A glutamate on a loop between helices stands out at this site on a phycobilisome protein from Bacillaceae: three loops of the starting antibody Fv converge on it. Alongside runs a helical surface that mixes further glutamates with nonpolar residues. The structures and binding outcomes described here are all computed, and none comes from an assay.

Target sequence: MNLLEKEKIVEKLFVRFYEEYPDLERFGENGKKRTKEDINYHFQYMETAYSLLNKKVFHDYIIWLSEVLETRGVGRQLLYINLEWIAQELQVLDETEEIGFFLEILAEGMELIKSSNQGE

Starting Fv: VH: EVQLQQSGAELVKPGASVKLSCTASGFSFPSAQIHWVKQRPEKGLEWIGRIYSFFRIAKYDPKFQDKATITADTSSNTAYLQLSSLTSEDTAVYYCAGAKGMVFAYWGQGTTLTVSS VL: DIQMTQSPASLSASVGETVTITCRASGNIDNKLAWYQQKQGKSPQLLVYNANNLFDGVPSRFSGSGSGTQYSLKINSLQPEDFGSYYCQHTLSLPPTFGGGTKLEIK

Structure prediction before any mutation:
Amino acid sequence: MNLLEKEKIVEKLFVRFYEEYPDLERFGENGKKRTKEDINYHFQYMETAYSLLNKKVFHDYIIWLSEVLETRGVGRQLLYINLEWIAQELQVLDETEEIGFFLEILAEGMELIKSSNQGE
Amino acid sequence: EVQLQQSGAELVKPGASVKLSCTASGFSFPSAQIHWVKQRPEKGLEWIGRIYSFFRIAKYDPKFQDKATITADTSSNTAYLQLSSLTSEDTAVYYCAGAKGMVFAYWGQGTTLTVSS
Amino acid sequence: DIQMTQSPASLSASVGETVTITCRASGNIDNKLAWYQQKQGKSPQLLVYNANNLFDGVPSRFSGSGSGTQYSLKINSLQPEDFGSYYCQHTLSLPPTFGGGTKLEIK
């Protein structure tokens, strides 16, 4: 994926998170740093899953992060929303094989988050 | 055993609309990409568009943008192709296909649409 | 958009012969190419993906090759059931366009 396009999406979603979820300000500047880092990790894991042709790389990451966020009281719903917003941004780009792969594993990741909510 | 079962043949008049269906079994429909392909005898295979079932966001070849509407219903594992303002140029066989990436690994049996006065 | 040019448009061959169908892309597609077989009155079926990978259940007499903009489908020892039409398709990006097809007739 083009690095400049990825950086634009990360920044756009970071801004959007704080606009739509202002209570995140309660975590201070360290919370802002983590929010941007997490969006970058989502992309990094998707890119790694694509380069290895191994969806489990992203699936295991999402399962793990979903549990971490729930345990910390942040809630796995914010991860679900983050994946949904990434998918929205990717769908306006020219679709390549990589972008199509990302959209598939994003949908699968969101389903995994839903299943965790039901079977906890 | 992945299966894509399409709706039956349609005979319709010019100017009408029609909605074709494609029901999936044997795979995870919410994470699936469903593509639609038009085939006329002299024109070969033409890609119409695709939908991600989970996101319900469709993309189209520009020449079908004003003709076709693709939707999905994850509760019934069904994708739909709606064609509007039908003309004789819309007479064709329409296929749905399940994709792995952009590779059409699974095909429905096709639905014959005849647009006739 | 990437255009796919397929040749020949039609081909006649005898059982037991080896045939080759070619497909040219208007730009580099980096081996993102699929081949489909369509028998009369049936839906297309995937034969080859990523230029040279056989799909499950496809006989080994089929093989794909090529790189960049030039690709081929080869059918060794042609059988009566191989009669039909063959299509290439690039799988690099949307729209995933098809070649014009090759009608293979058995003599």

Antibody residues carry HC (heavy chain) or LC (light chain) and are numbered sequentially along each chain, not by an antibody scheme. Unprefixed residues, such as that glutamate, E95, belong to the target. Each step is compared with the reference, the best design so far.

## Step 1: HC Y52N/LC K32I

HC Y52, in CDR-H2, hydrogen-bonds to E95 and the G100 backbone and packs against L103. LC K32, in CDR-L1, forms a salt bridge with E97. Replacing both is predicted to be harmful. No reliable pose emerges, and losing either the ring or the charge could be responsible.

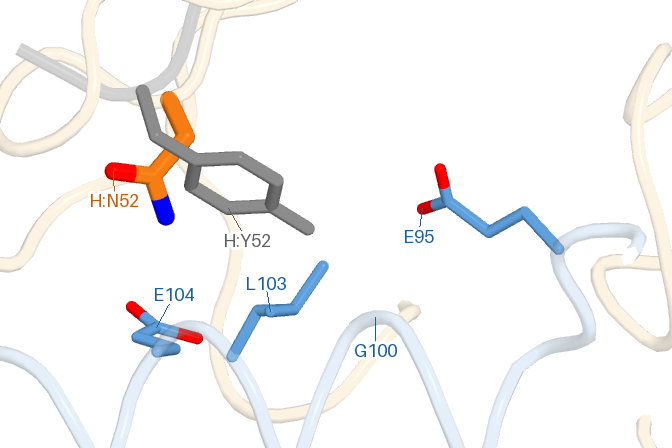
HC Y52N near E95, G100, L103 and E104, with the old side chain gray, the new one orange and target residues blue. Dashes in these pictures mark polar contacts in a single prediction; only those that persist from model to model count as bonds in the text.

## Step 2: HC S31P/Q33S

In CDR-H1, HC S31 rests against E108 and HC Q33 hydrogen-bonds to E104. Predicted affinity falls with these swaps. The pose is uncertain, but proline may constrain the loop, and serine may be too short to reach E104.

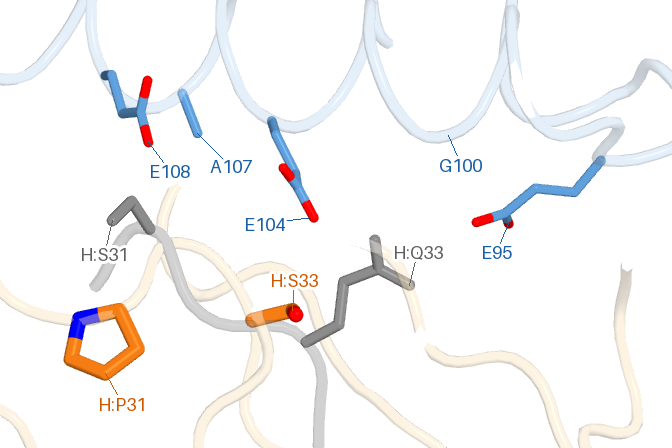
HC S31P/Q33S with E104, A107 and E108.

## Step 3: HC F54Y/LC K32R

HC F54 lies against A107, M110 and E111, while LC K32 pairs with E97. The variant underperforms in silico. Both swaps are conservative, and without a dependable pose the loss remains unexplained.

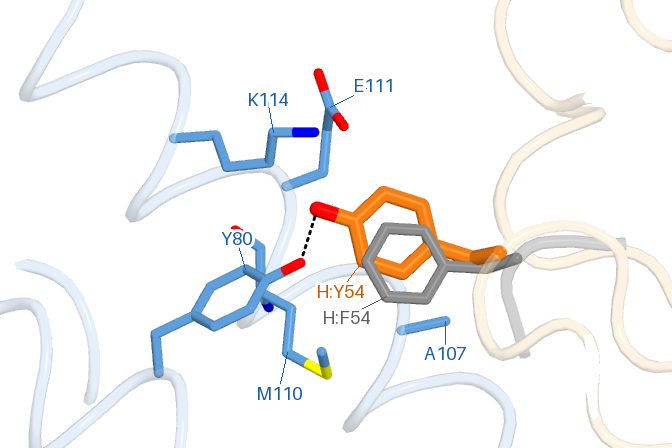
HC F54Y with A107, M110 and E111.

## Step 4: HC Q33S/M102H

HC Q33 bonds to E104, and HC M102, in CDR-H3, packs against E95 and T96. This pair is predicted to bind better and becomes the reference. The serine makes no lasting contact, while the histidine keeps the packing and hydrogen-bonds to E95, which HC Y52 releases. A polar ring plausibly suits this acidic loop, although neither swap is tested alone.

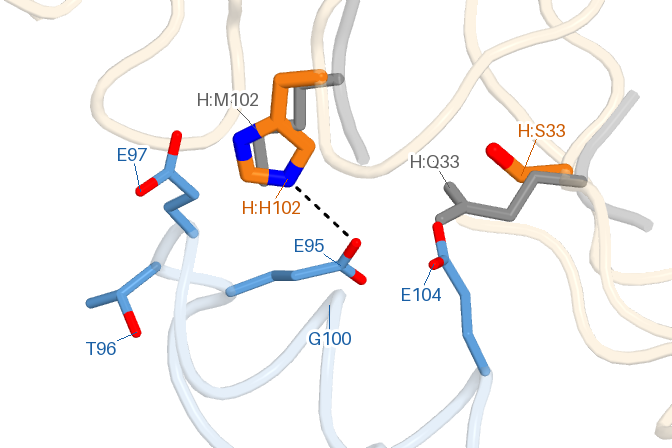
HC Q33S/M102H with E95, T96 and E104.

## Step 5: HC F55Q/LC T91A

HC F55 covers A87, Q91, L103, L106 and A107, whereas LC T91 only grazes E97. Predicted affinity decreases. No trustworthy pose results, but glutamine seems a poor substitute for a ring on this largely nonpolar patch.

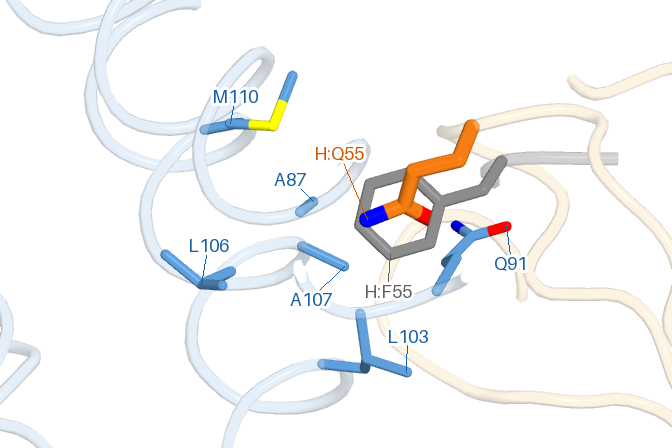
HC F55Q with A87, L103, L106 and A107.

## Step 6: HC G101P/LC L94F

HC G101 bonds through its backbone to E104. LC L94, in CDR-L3, packs against E95 and shares a backbone hydrogen bond with it. The variant is predicted to bind far worse, and its placement is unresolved. Proline has no amide hydrogen to offer E104, and phenylalanine may crowd E95.

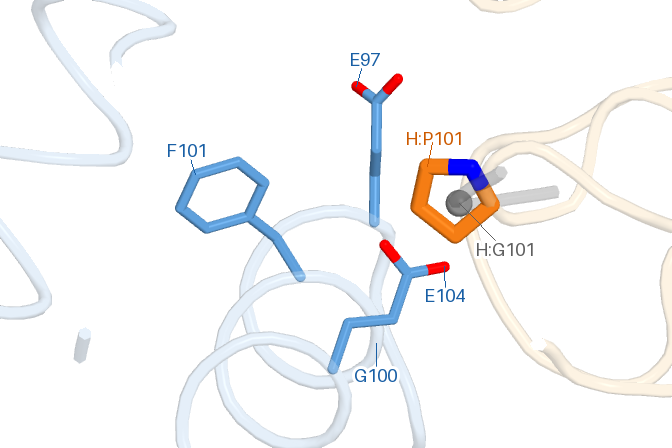
HC G101P with E97, G100, F101 and E104.

## Step 7: HC G101N/LC S93K

HC G101 contributes only its backbone bond, and LC S93 brushes E95 and T96. Together the swaps are predicted to be harmless but no help, so the reference stays. Asparagine keeps the E104 bond and reaches E97, the lysine remains peripheral, and HC Y52 loses its G100 bond. There appears to be room for a side chain at HC 101.

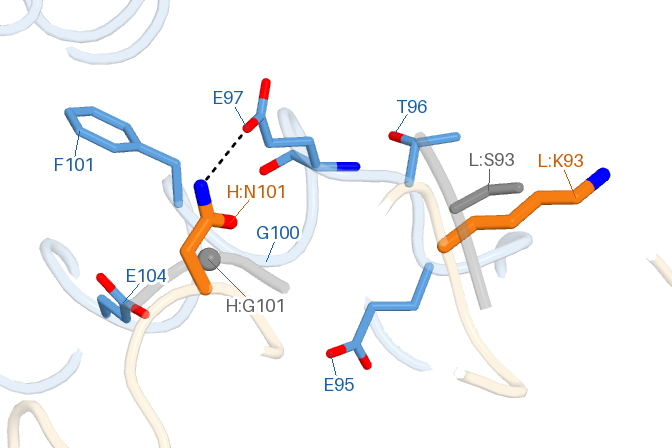
HC G101N/LC S93K with E95, T96, E97 and E104.

## Step 8: HC Y52T/F55A

HC Y52 bonds to G100 and packs against L103 and E104, while HC F55 covers the adjoining nonpolar patch. Predicted affinity falls sharply. No convincing pose remains, probably because two small side chains cannot cover as much helix as two rings.

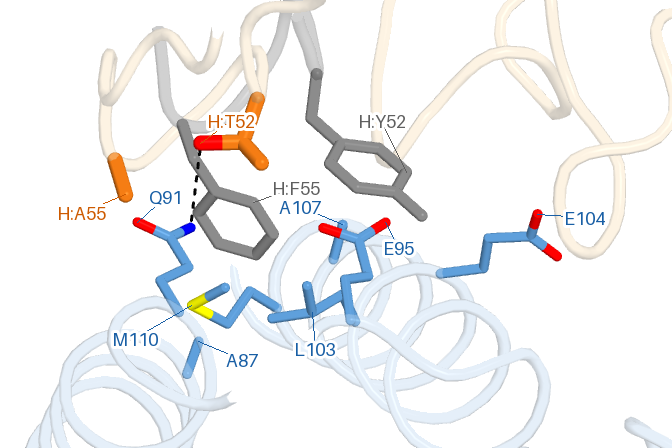
HC Y52T/F55A with A87, L103, E104 and A107.

## Step 9: HC Y52V/K59E

HC Y52 sits against G100, L103 and E104, and HC K59 hydrogen-bonds to the backbones of Q91 and L93. This variant underperforms badly in silico. Its pose is doubtful, but valine lacks tyrosine's reach, and glutamate cannot donate to backbone carbonyls as lysine can.

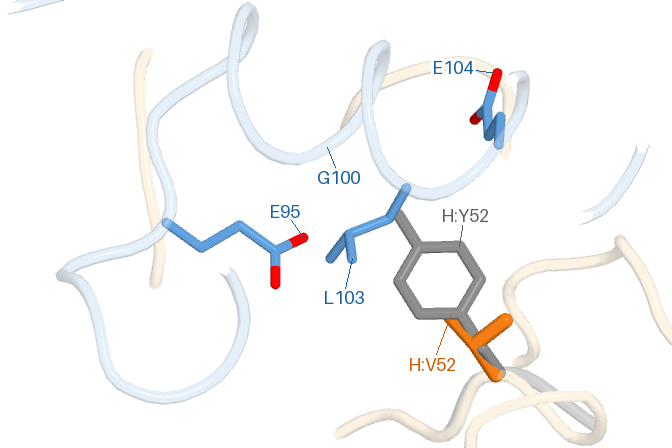
HC Y52V, laid onto the earlier design's pose, with G100, L103 and E104.

## Step 10: HC Y52E/LC L94V

These swaps replace the HC Y52 ring beside L103 and E104 and shorten LC L94 against E95. Predicted affinity decreases steeply, with no credible pose. Nearby glutamates may repel the added acid. Every replacement of HC Y52 has fared poorly, though always alongside another swap.

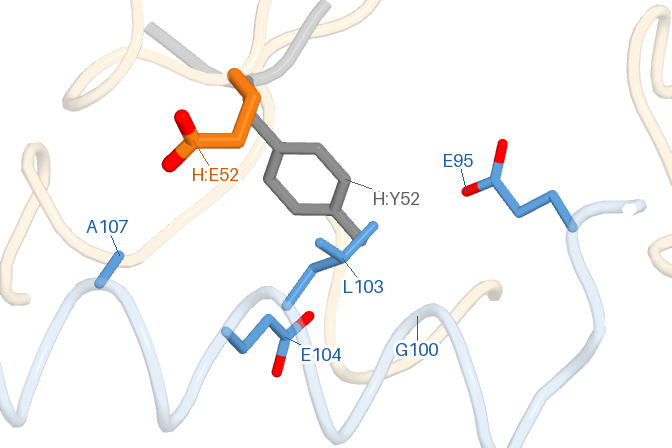
HC Y52E with E95, L103 and E104.

## Step 11: HC G101V

HC G101, with its backbone bond to E104, now changes alone. Predicted affinity rises markedly, making this the reference. Valine keeps the bond and packs against the target's E97, G100 and F101. Elsewhere, HC S28 and HC S31 gain bonds to E111 and HC R50 to Q91, while HC Y52 loses its G100 bond. A compact nonpolar group probably fills this space better than glycine or the polar asparagine.

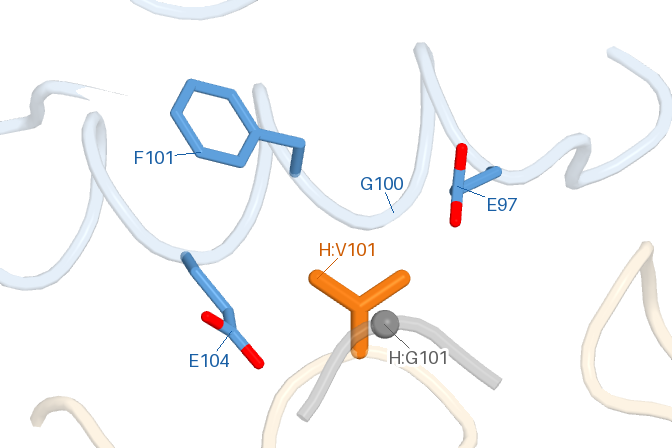
HC G101V with the target's E97, G100, F101 and E104.

## Step 12: HC S31K/LC L92F

HC S31 now touches A107 and E108 and bonds to E111. LC L92 shares a backbone bond with E97. The pair is predicted to bind worse. Phenylalanine preserves that bond, but lysine only skims E108 and E111, and HC R50 and HC F55 lose contact with Q91. Opposite charge apparently does not guarantee a salt bridge.

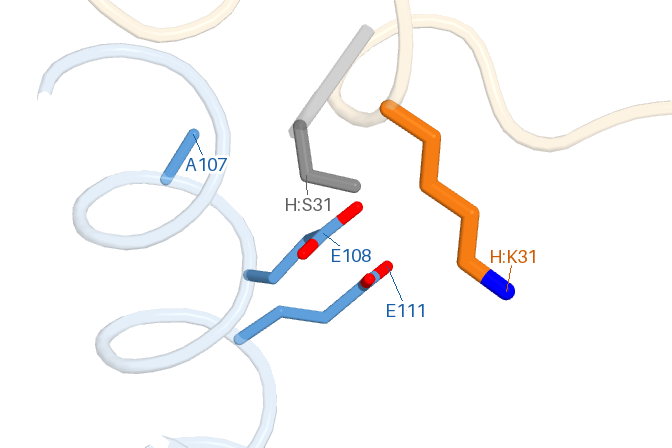
HC S31K with A107, E108 and E111.

## Step 13: HC S31R/LC S93N

HC S31 bonds to E111, while LC S93 lies at the fringe of E95 and T96. Again, predicted affinity falls. Arginine packs against E108 and E111 without a hydrogen bond, and asparagine stays marginal. A short hydroxyl side chain may fit here better than a long cation.

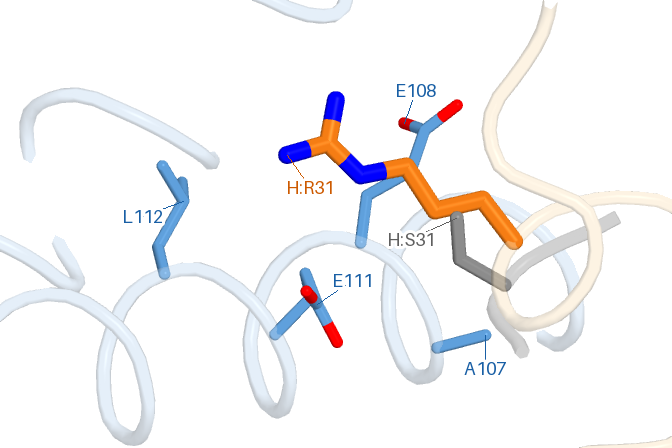
HC S31R with A107, E108 and E111.

## Step 14: HC F55Y/K100F

HC F55 spans A87, Q91, L103, L106, A107 and M110, while HC K100 scarcely meets E104. The variant outperforms in silico and becomes the reference. Tyrosine keeps all that packing except L106 and hydrogen-bonds to the L103 and A107 backbones. HC S31 switches its bond from E111 to E108, and HC Y52 regains G100. Since HC F100 remains peripheral, the hydroxyl is the likelier contributor, though it is not isolated.

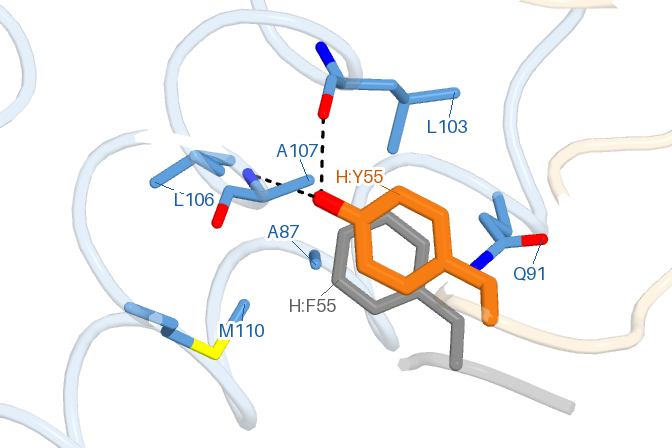
HC F55Y with A87, L103, A107 and M110.

## Step 15: HC S31P/I57T

HC S31 bonds to E108, and HC I57 packs against Q91. The combination is predicted to be very harmful. Threonine adds a bond to Q91, but proline makes no stable contact, and HC Y52 trades G100 for E95. As in step 2, proline may disturb CDR-H1.

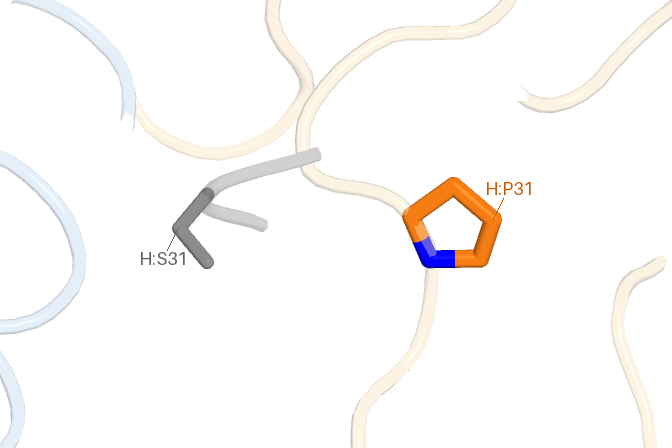
HC S31P, with the old binder laid onto the new pose and no target residue close enough to draw.

## Step 16: LC L92H/S93A

LC L92 holds E97 by a backbone bond, and LC S93 lightly touches E95 and T96. The variant is predicted to bind worse. Both contacts persist, and HC H102 loses its packing against T96, a small change that does not clearly explain the result.

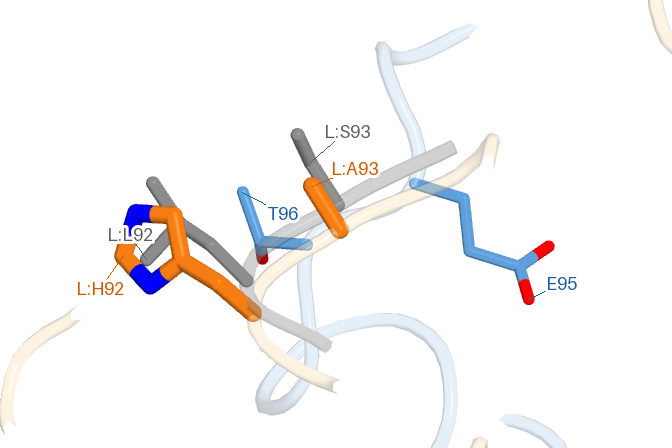
LC L92H/S93A with E95 and T96.

## What this target wants

The best design comes from step 14 and carries HC Q33S/F55Y/K100F/G101V/M102H. It is predicted to bind far better than the starting Fv, with a confidently modelled interface.

Final Fv: VH: EVQLQQSGAELVKPGASVKLSCTASGFSFPSASIHWVKQRPEKGLEWIGRIYSFYRIAKYDPKFQDKATITADTSSNTAYLQLSSLTSEDTAVYYCAGAFVHVFAYWGQGTTLTVSS VL: DIQMTQSPASLSASVGETVTITCRASGNIDNKLAWYQQKQGKSPQLLVYNANNLFDGVPSRFSGSGSGTQYSLKINSLQPEDFGSYYCQHTLSLPPTFGGGTKLEIK

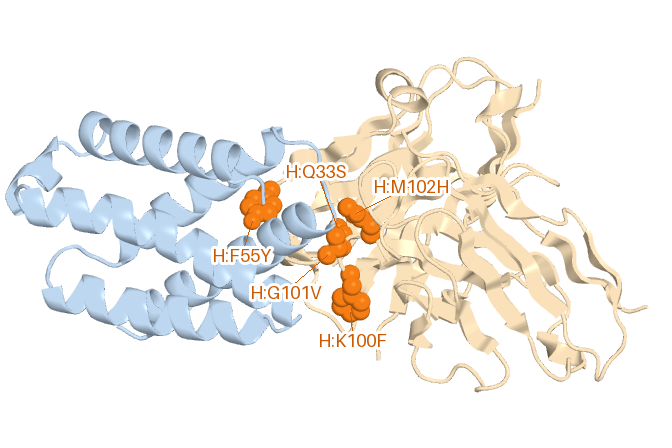
The final complex, with the target pale blue, the binder pale orange and side chains that differ from the start as orange spheres.

On the helical surface, the predictions favor aromatic rings at HC 52, 54 and 55, with tyrosines at HC 52 and 55 also bonding to the target's backbone. The clearest preference, and the only one shown by a lone swap, is for a compact nonpolar valine at HC 101, which packs against the target while its backbone holds E104.

Around the acidic loop, they favor well-placed polar partners: HC R50 and HC H102 for E95, LC K32 for E97, and HC K59 for the backbone of Q91 and L93. The leucines at LC 92 and 94 add backbone bonds, and a small serine at HC 31 suits E108.

The paired swaps suggest avoiding proline at HC 31 or 101, long cations at HC 31, acids at HC 52 or 59, and loss of the rings at HC 52 or 55.